The target is the CRISPR-associated protein Cse2 from Spirochaetia, possibly one domain of it.

Target sequence: MESLIDNRKTNTFPLVLAQVVKWWSMTQGPRLNGERAMLKRCKSPDEVALQSMYYTLLESVLELEEVEMFRGVITTRLPLIVGVLVHVEQDTPGCPVAKAMGMKKQGSDRPVLSDLRFRRILRTEDSSELYISMIRIIKMLGNRADVKDVIQSLYFWNDQTRKGWASQYYLQKDMY

Starting binder, 75 residues: SPLDVDVDKLSDEEVADLKNSLAFALLFRRYTGSKDKFTKKEARTYKIYKRYLKKNGANKIEKELLKALEKIYNR

Predicted complex (target, then binder):
């Protein structure tokens, strides 16, 4: 009989993160090419929320007893995450997305994402605007991104995350 | 001081937005280990939601949420 329920209810995000990563890995297989393509055509988080493949993930997350208190947060934020994440085709663990945005393009002194565009993203509060911007950025990065970092950043899109992104984007020298 | 929001006029969607904002604040602090006090916006949201639940009743999960939020509010 297992009875270790107590402490796990106080920090549920790692459980959500694990389910989303597992879902993302599953979607990379050829059997889901059609459904992945339909997700990639969604123009907003609201359109993502109509897709069967989104509901496969949502159901697996909501079945977790530990997330009951946070169901509203999850259902509000997960469509944005799913719609962006489907454009990531290769995981780059250890290269956070804001760091990648600030790295120099091949043969150039200019970053992948310009300073002006980066500052505009940091000011973004609307999830539909963030959705479009993030998909564009993922494509500019060659459809490569740190999957966990994308999930964490979009799930906790707040001032602390924005400050962390600024540090990652501007303090490139410590990364080499 | 008295809040300007009439909790009797809140729609179900507005109540869910208050709840979700506070649940997010709790979840973030638990994940990061932050000891930060509520921001002014978070504290205002907490007071509105607390008034709403005192007037309309709270289920078990809502009571647990309020208890956890009260600890942050009183920092």
């Amino acid at each position: 009989m297992e009875s270790l329920i107590d402490n796990r209810k106080t920090n549920t995000f790692p459980l959500v993160l694990a389910q989303v990563v597992k879902w993302w890995s599953m979607t990379q297989g050829p059997r889901l090419n059609g459904e992945r393509a339909m997700l990639k055509r969604c123009k907003s988080p609201d359109e993502v929320a109509l897709q069967s493949m989104y509901y496969t993930l949502l159901e697996s997350v909501l079945e977790l007893e530990e997330v009951e208190m946070f169901r509203g947060v999850i259902t509000t934020r997960l469509p944005l995450i799913v719609g962006v994440l489907v454009h990531v085709e290769q995981d780059t663990p250890g290269c956070p997305v804001a760091k990648a945005m600030g790295m120099k393009k091949q043969g150039s002194d200019r970053p992948v994402l310009s300073d002006l565009r980066f500052r505009r993203i940091l000011r973004t509060e609307d999830s539909s605007e963030l959705y479009i911007s993030m998909i564009r950025i993922i494509k500019m990065l060659g459809n490569r991104a740190d999957v966990k970092d994308v999930i964490q950043s979009l799930y906790f899109w707040n001032d602390q995350t924005r400050k962390g992104w600024a540090s990652q984007y501007y303090l490139q020298k410590d990364m080499y | 001081s008295p809040l300007d929001v009439d909790v009797d006029k809140l729609s179900d969607e507005e109540v869910a937005d208050l709840k979700n904002s506070l649940a997010f604040a709790l979840l973030f602090r638990r994940y990061t280990g932050s000891k930060d006090k509520f921001t002014k916006k978070e504290a205002r949201t907490y007071k509105i939601y607390k008034r709403y639940l005192k007037k309309n009743g709270a289920n078990k999960i809502e009571k647990e949420l309020l208890k956890a939020l009260e600890k942050i509010y009183n920092r």

Every structure described here, and every stated effect on binding, is the output of a structure prediction model; none was measured in a laboratory.

Consider a double mutant of the starting binder, the first incumbent, with the replacements L26I and L27A. Relative to the incumbent, its predicted affinity for the target is lowered, so the starting binder stays. Both positions lie in the binder's first helix. Neither the old leucines nor their successors are placed against the target with any confidence, so no contact can be said to be lost. Alanine is much smaller than leucine, and the missing bulk at 27 may matter, but the two replacements are not separated.

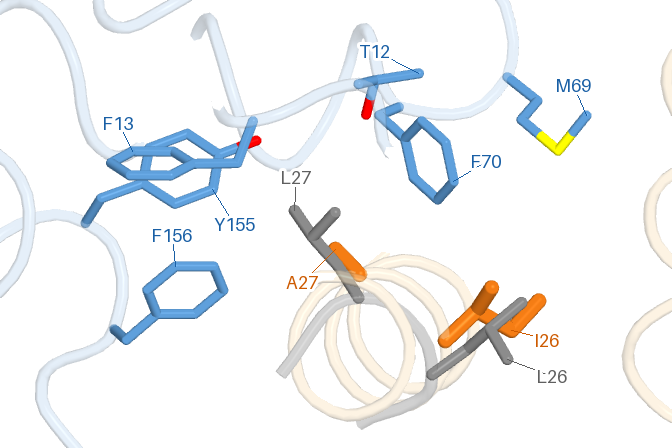
Close-up of L26I and L27A, with the old side chains gray, the new ones orange and the target's T12, F13, M69, F70, Y155 and F156 blue. Dashes in these pictures mark polar contacts in a single prediction; the description keeps to bonds found in a majority of the models.

The L27F mutant of the binder keeps its predicted affinity, and the incumbent is retained. The new phenylalanine, in the first helix, is modelled against the target's T12, F13, F70 and Y155, a largely aromatic group. The incumbent's L27 has no dependable placement to compare with this. A large nonpolar ring plausibly suits such neighbors, yet the contacts bring no predicted advantage over leucine.

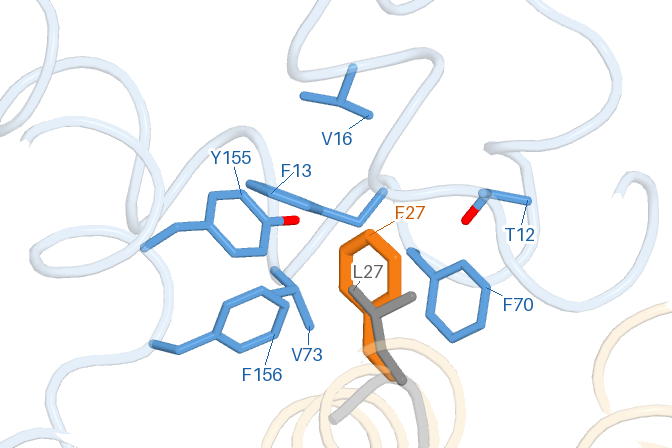
Close-up of L27F, with the target's T12, F13, V16, F70, V73, Y155 and F156 drawn.

When F28L and Y31R are applied together, predicted contact with the target should weaken, and the incumbent is kept. Both residues sit further along the first helix. The model gives no trustworthy position for either side chain before or after, so the interface itself offers no explanation. The pair removes two aromatic rings and adds a positive charge; either change could be responsible.

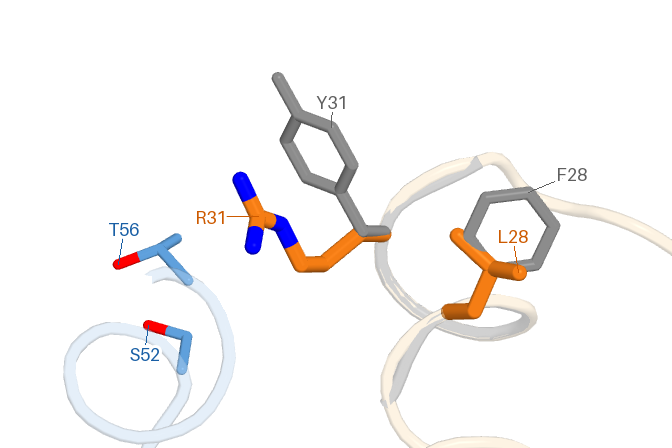
Close-up of F28L and Y31R, the old binder laid onto the new pose, with the target's S52 and T56 drawn.

Once I61F is made, the binder is expected to grip the target more loosely than the incumbent does, and the incumbent remains. Position 61 belongs to the third helix. Here too the contacts of both the isoleucine and the phenylalanine are unresolved. The aromatic ring may simply be a poorer fit than the smaller isoleucine, though no modelled contact confirms it.

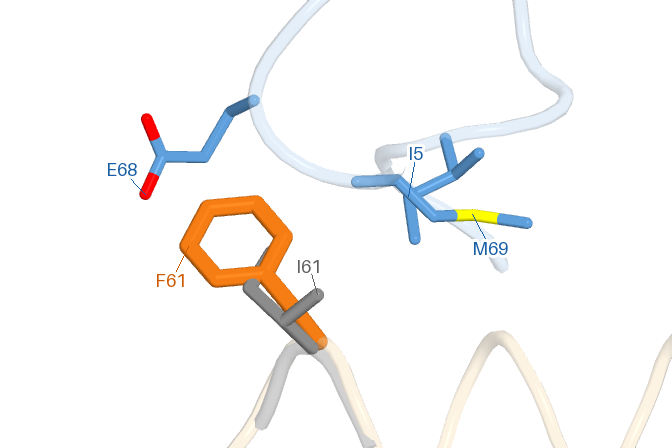
Close-up of I61F, with the target's I5, E68 and M69 drawn.

Consider A23L with Y31W, both in the first helix. Relative to the incumbent, the predicted affinity is lowered, and the incumbent is unchanged. The first replacement enlarges a very small side chain; the second exchanges one aromatic residue for a larger one. With no reliable docking for either version, the shared increase in bulk is only a possible cause, and the blame cannot be divided.

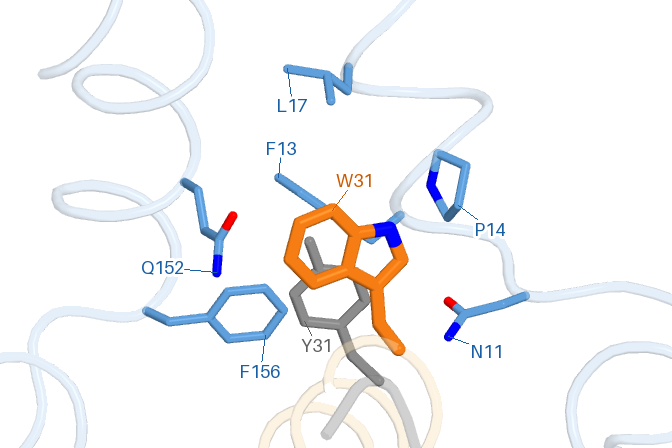
Close-up of Y31W, with the target's N11, F13, P14, L17, Q152 and F156 drawn.

The mutant carrying A23H and E64D loses predicted affinity, and the incumbent stays in place. A23 is in the first helix and E64 in the third. Histidine is far larger than alanine, whereas aspartate keeps glutamate's negative charge on a shorter chain. Bulk at 23 is again a candidate cause, but the model commits to no contacts for either residue, and the replacements were made together.

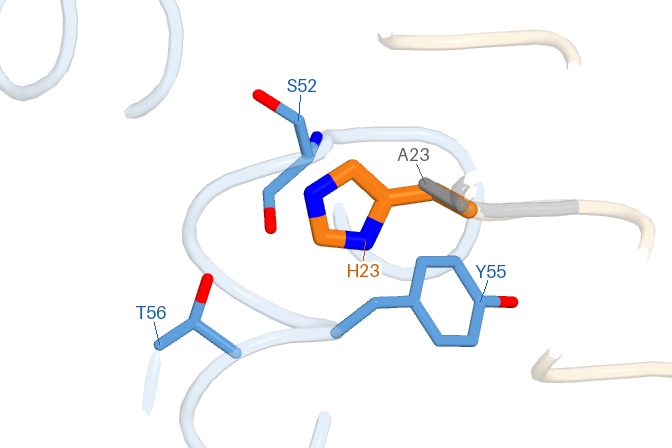
Close-up of A23H, the old binder laid onto the new pose, with the target's S52, Y55 and T56 drawn.

When I61R is applied, predicted contact with the target should persist at about the same strength, and the incumbent is not displaced. In the third helix, the new arginine is modelled beside the target's E68 and forms a salt bridge with it. Opposite charges make that pairing sensible. The isoleucine has no settled contacts for comparison, and the salt bridge gives no predicted net benefit.

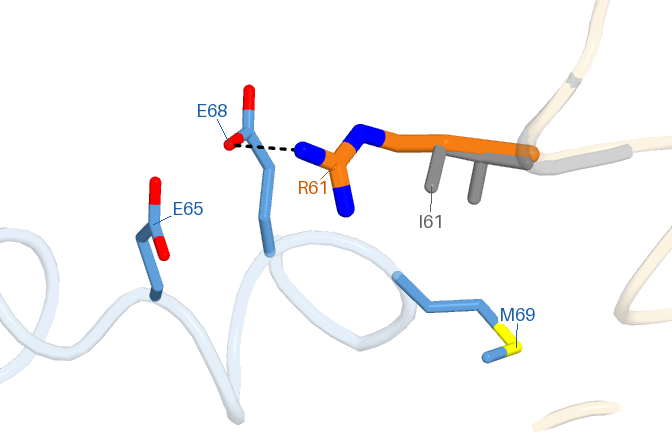
Close-up of I61R, with the target's E65, E68 and M69 drawn.

Once R30M and Y31Q are made, the binder is predicted to grip the target more loosely than the incumbent does, which therefore stands. These neighbors in the first helix lose a positive charge and an aromatic ring respectively. Neither the original pair nor the new one is confidently located at the interface. Losing the ring may be harmful, but the methionine cannot be cleared.

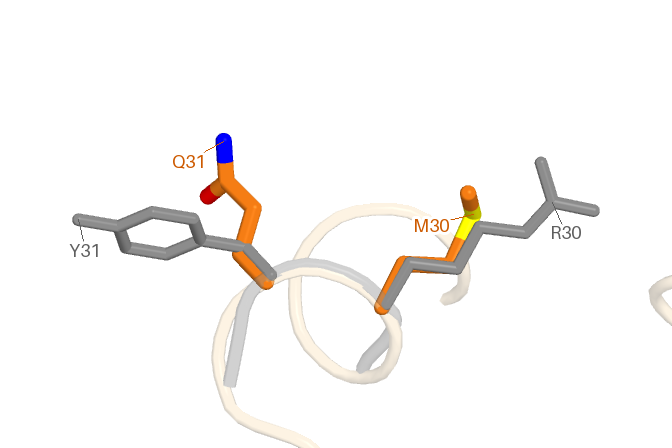
Close-up of R30M and Y31Q, the old binder laid onto the new pose, with no target residue close enough to be drawn.

Consider K19Y, near the start of the first helix. Relative to the incumbent, the predicted affinity is raised by a large margin, and this mutant becomes the incumbent. The lysine had no dependable contact. The tyrosine's side chain packs against the target's M69 and hydrogen-bonds to that residue's backbone. Tyrosine can offer both a nonpolar surface and a polar group, which probably suits this spot better than lysine's charged chain. The replacement was made alone, so the predicted gain belongs to it.

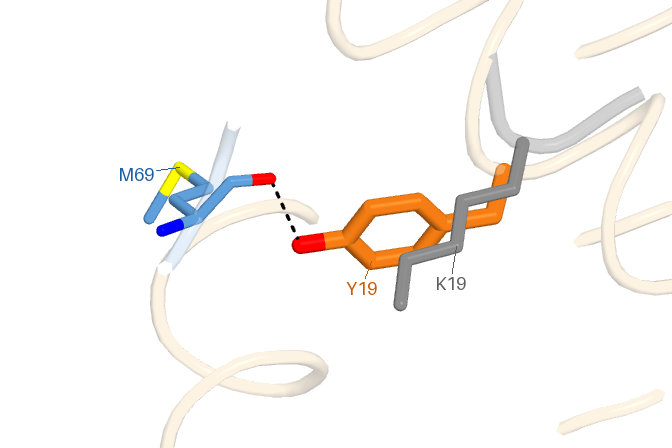
Close-up of K19Y, with the target's M69 drawn.

The L26E mutant loses a great deal of predicted affinity, and the incumbent carrying Y19 is kept. In that incumbent, L26 of the first helix rests on the target's F70. With glutamate there, the model no longer finds a dependable placement. A negative charge is likely a poor partner for a nonpolar aromatic ring.

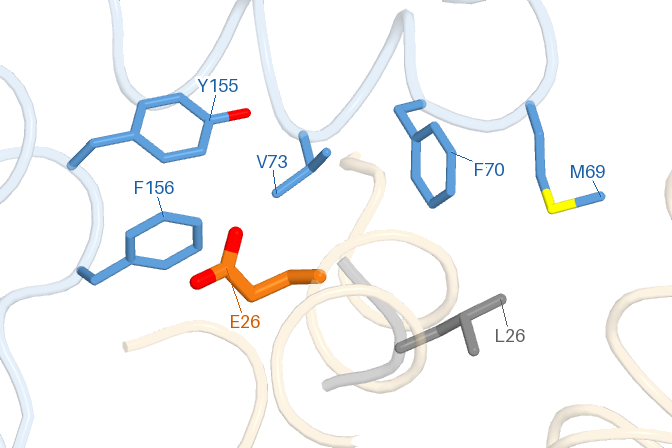
Close-up of L26E, the variant laid onto the earlier design's pose, with the target's M69, F70, V73, Y155 and F156 drawn.

When L26G and L65Q are applied together, predicted contact with the target should weaken severely, and the incumbent is retained. L26 leans on the target's F70, while L65, in the third helix, leans on M69. Glycine has no side chain to reach F70, and glutamine is more polar than leucine. Confidence in the docking disappears, but the pair does not show which replacement costs more.

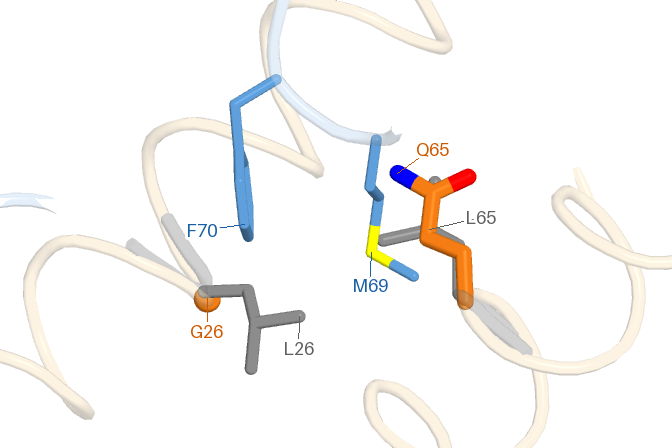
Close-up of L26G and L65Q, the variant laid onto the earlier design's pose, with the target's M69 and F70 drawn.

Once F28Y and K47F are made, the binder is predicted to grip the target more tightly than the incumbent does, and it takes over as the incumbent. In the first helix, F28 touches the target's F156, N158 and Q160; Y28 keeps F156 and Q160 but not N158. Position 47, in the second helix, has no steady target contact either way, and the binder's R30 lets go of the target's K9. These contacts do not explain the gain, nor can it be assigned to one replacement.

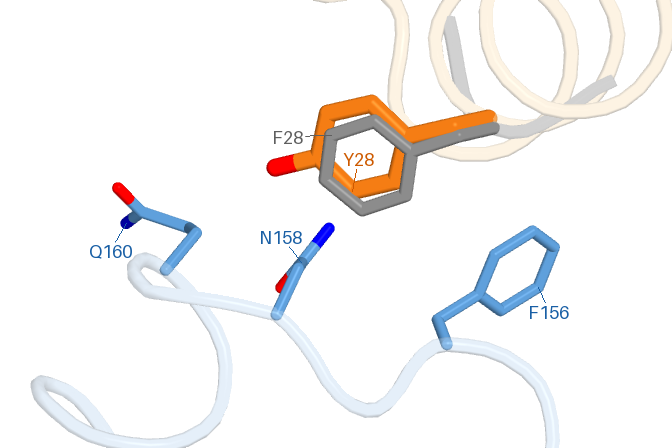
Close-up of F28Y, with the target's F156, N158 and Q160 drawn.

Consider L65V in the third helix. Relative to the incumbent, the predicted affinity is lowered sharply, and the incumbent holds. Valine still packs on the target's M69, as leucine does, and the binder's neighboring E64 now touches M69 too. The list of contacts therefore does not account for the loss. Valine's shorter side chain may fill the space beside M69 less well.

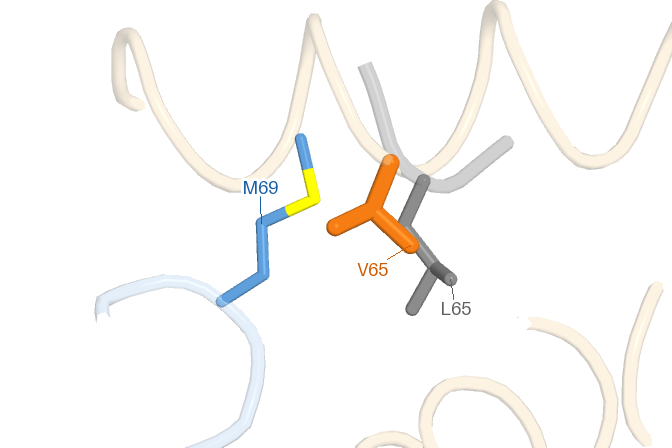
Close-up of L65V, with the target's M69 drawn.

The mutant with F24S and L27Q gains a great deal of predicted affinity and becomes the incumbent. Both positions are in the first helix. F24 packs on the target's V73, R77 and F156; S24 retains only V73. Q27 keeps L27's packing on F13, F70, Y155 and F156 and adds hydrogen bonds to T12 and Y155. Elsewhere, the side chain of the binder's N20 gains a hydrogen bond to the backbone of V73 and packs on that residue, while R30's backbone loses one to N11. Glutamine's polar group probably helps, but serine's share is unknown.

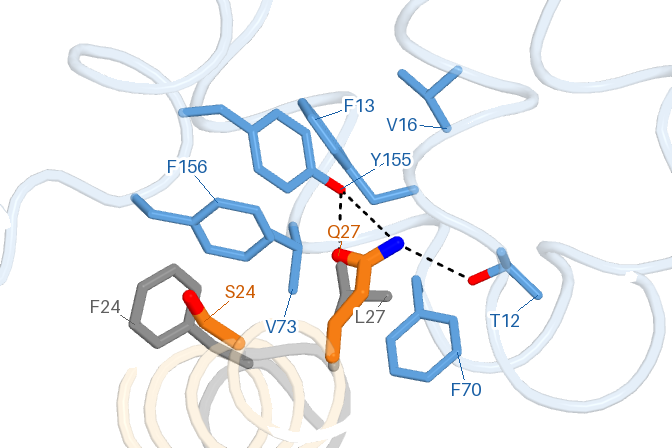
Close-up of F24S and L27Q, with the target's T12, F13, V16, F70, V73, Y155 and F156 drawn.

When Q27L and Y28L are applied, predicted contact with the target should weaken greatly, and the incumbent is kept. L27 preserves the packing on F13, F70, Y155 and F156 but loses the hydrogen bonds to T12 and Y155. L28 still meets F156 but no longer Q160. Leucine cannot form side-chain hydrogen bonds, a likely part of the loss, though the two positions changed together.

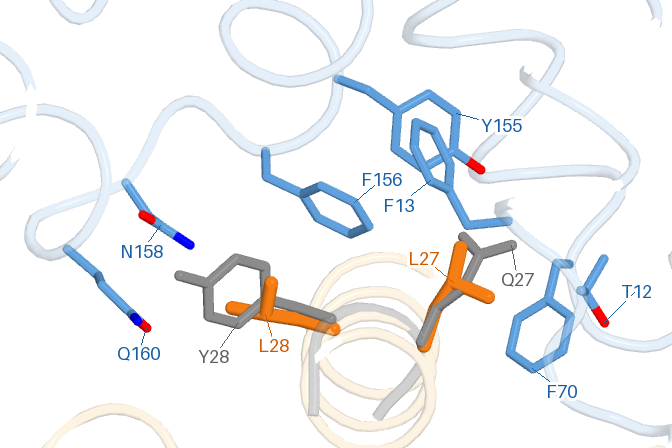
Close-up of Q27L and Y28L, with the target's T12, F13, F70, Y155, F156, N158 and Q160 drawn.

Once Y28F and E64Q are made, the binder is expected to grip the target about as tightly as the incumbent does, so the incumbent remains. F28 packs on the target's F156 and Q160 just as Y28 does. In the third helix, residue 64 only grazes M69, whether glutamate or glutamine. The aromatic ring at 28 is probably what counts more than its hydroxyl, although two small opposing effects could also cancel.

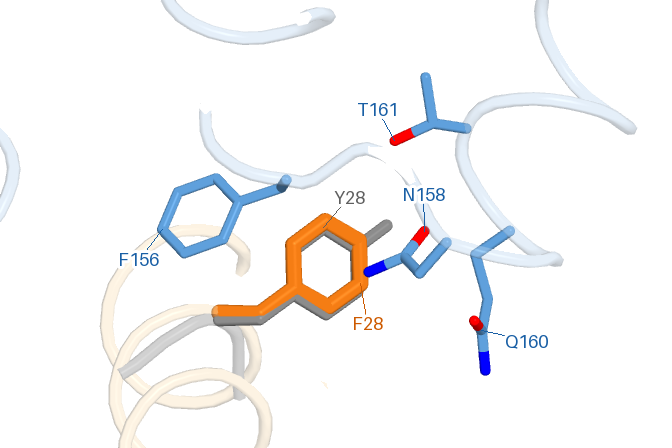
Close-up of Y28F, with the target's F156, N158, Q160 and T161 drawn.

The best design overall is the mutant that introduced F24S and L27Q, which also carries K19Y, F28Y and K47F. It is predicted to bind far better than the starting binder, and its modelled interface is confident.

Final binder: SPLDVDVDKLSDEEVADLYNSLASALQYRRYTGSKDKFTKKEARTYFIYKRYLKKNGANKIEKELLKALEKIYNR

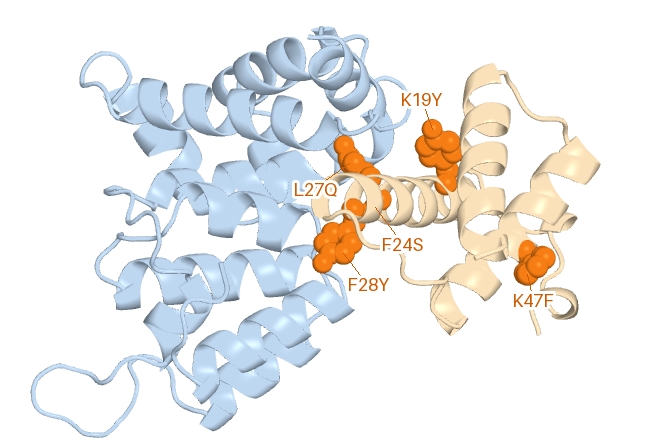
The whole final complex, with the target pale blue, the binder pale orange and the side chains that differ from the start shown as orange spheres.

For this target, the predictions favor a binder whose first helix carries most of the interface, with the third helix supporting it at M69. Position 19 wants tyrosine, which both packs on M69 and hydrogen-bonds to its backbone; this is the clearest single lesson. Position 26 wants a nonpolar side chain against F70. Glutamate there is strongly disfavored, and glycine fares badly in company with L65Q. Position 65 wants leucine beside M69, since even valine is much worse.

Position 27 appears to want a side chain that can pack among F13, F70, Y155 and F156 while hydrogen-bonding to T12 and Y155. Glutamine does both, although it was never tested alone. Position 28 seems to favor an aromatic ring facing F156 and Q160, with tyrosine and phenylalanine close to interchangeable; leucine appears only in losing pairs. Y31 is best left alone: it packs on F13, P14, Q152 and F156 and hydrogen-bonds to Q152, and arginine, tryptophan and glutamine all accompany predicted losses, each beside a second change.

Small residues look suitable at 23 and 24, near F70 and V73 respectively, but that evidence also comes from paired replacements. At 61, isoleucine and arginine are predicted to serve about equally, and phenylalanine less well. Above all, the predictions advise against placing charge opposite F70 or trimming the leucine that meets M69. They also show that a longer list of contacts does not by itself mean a better binder.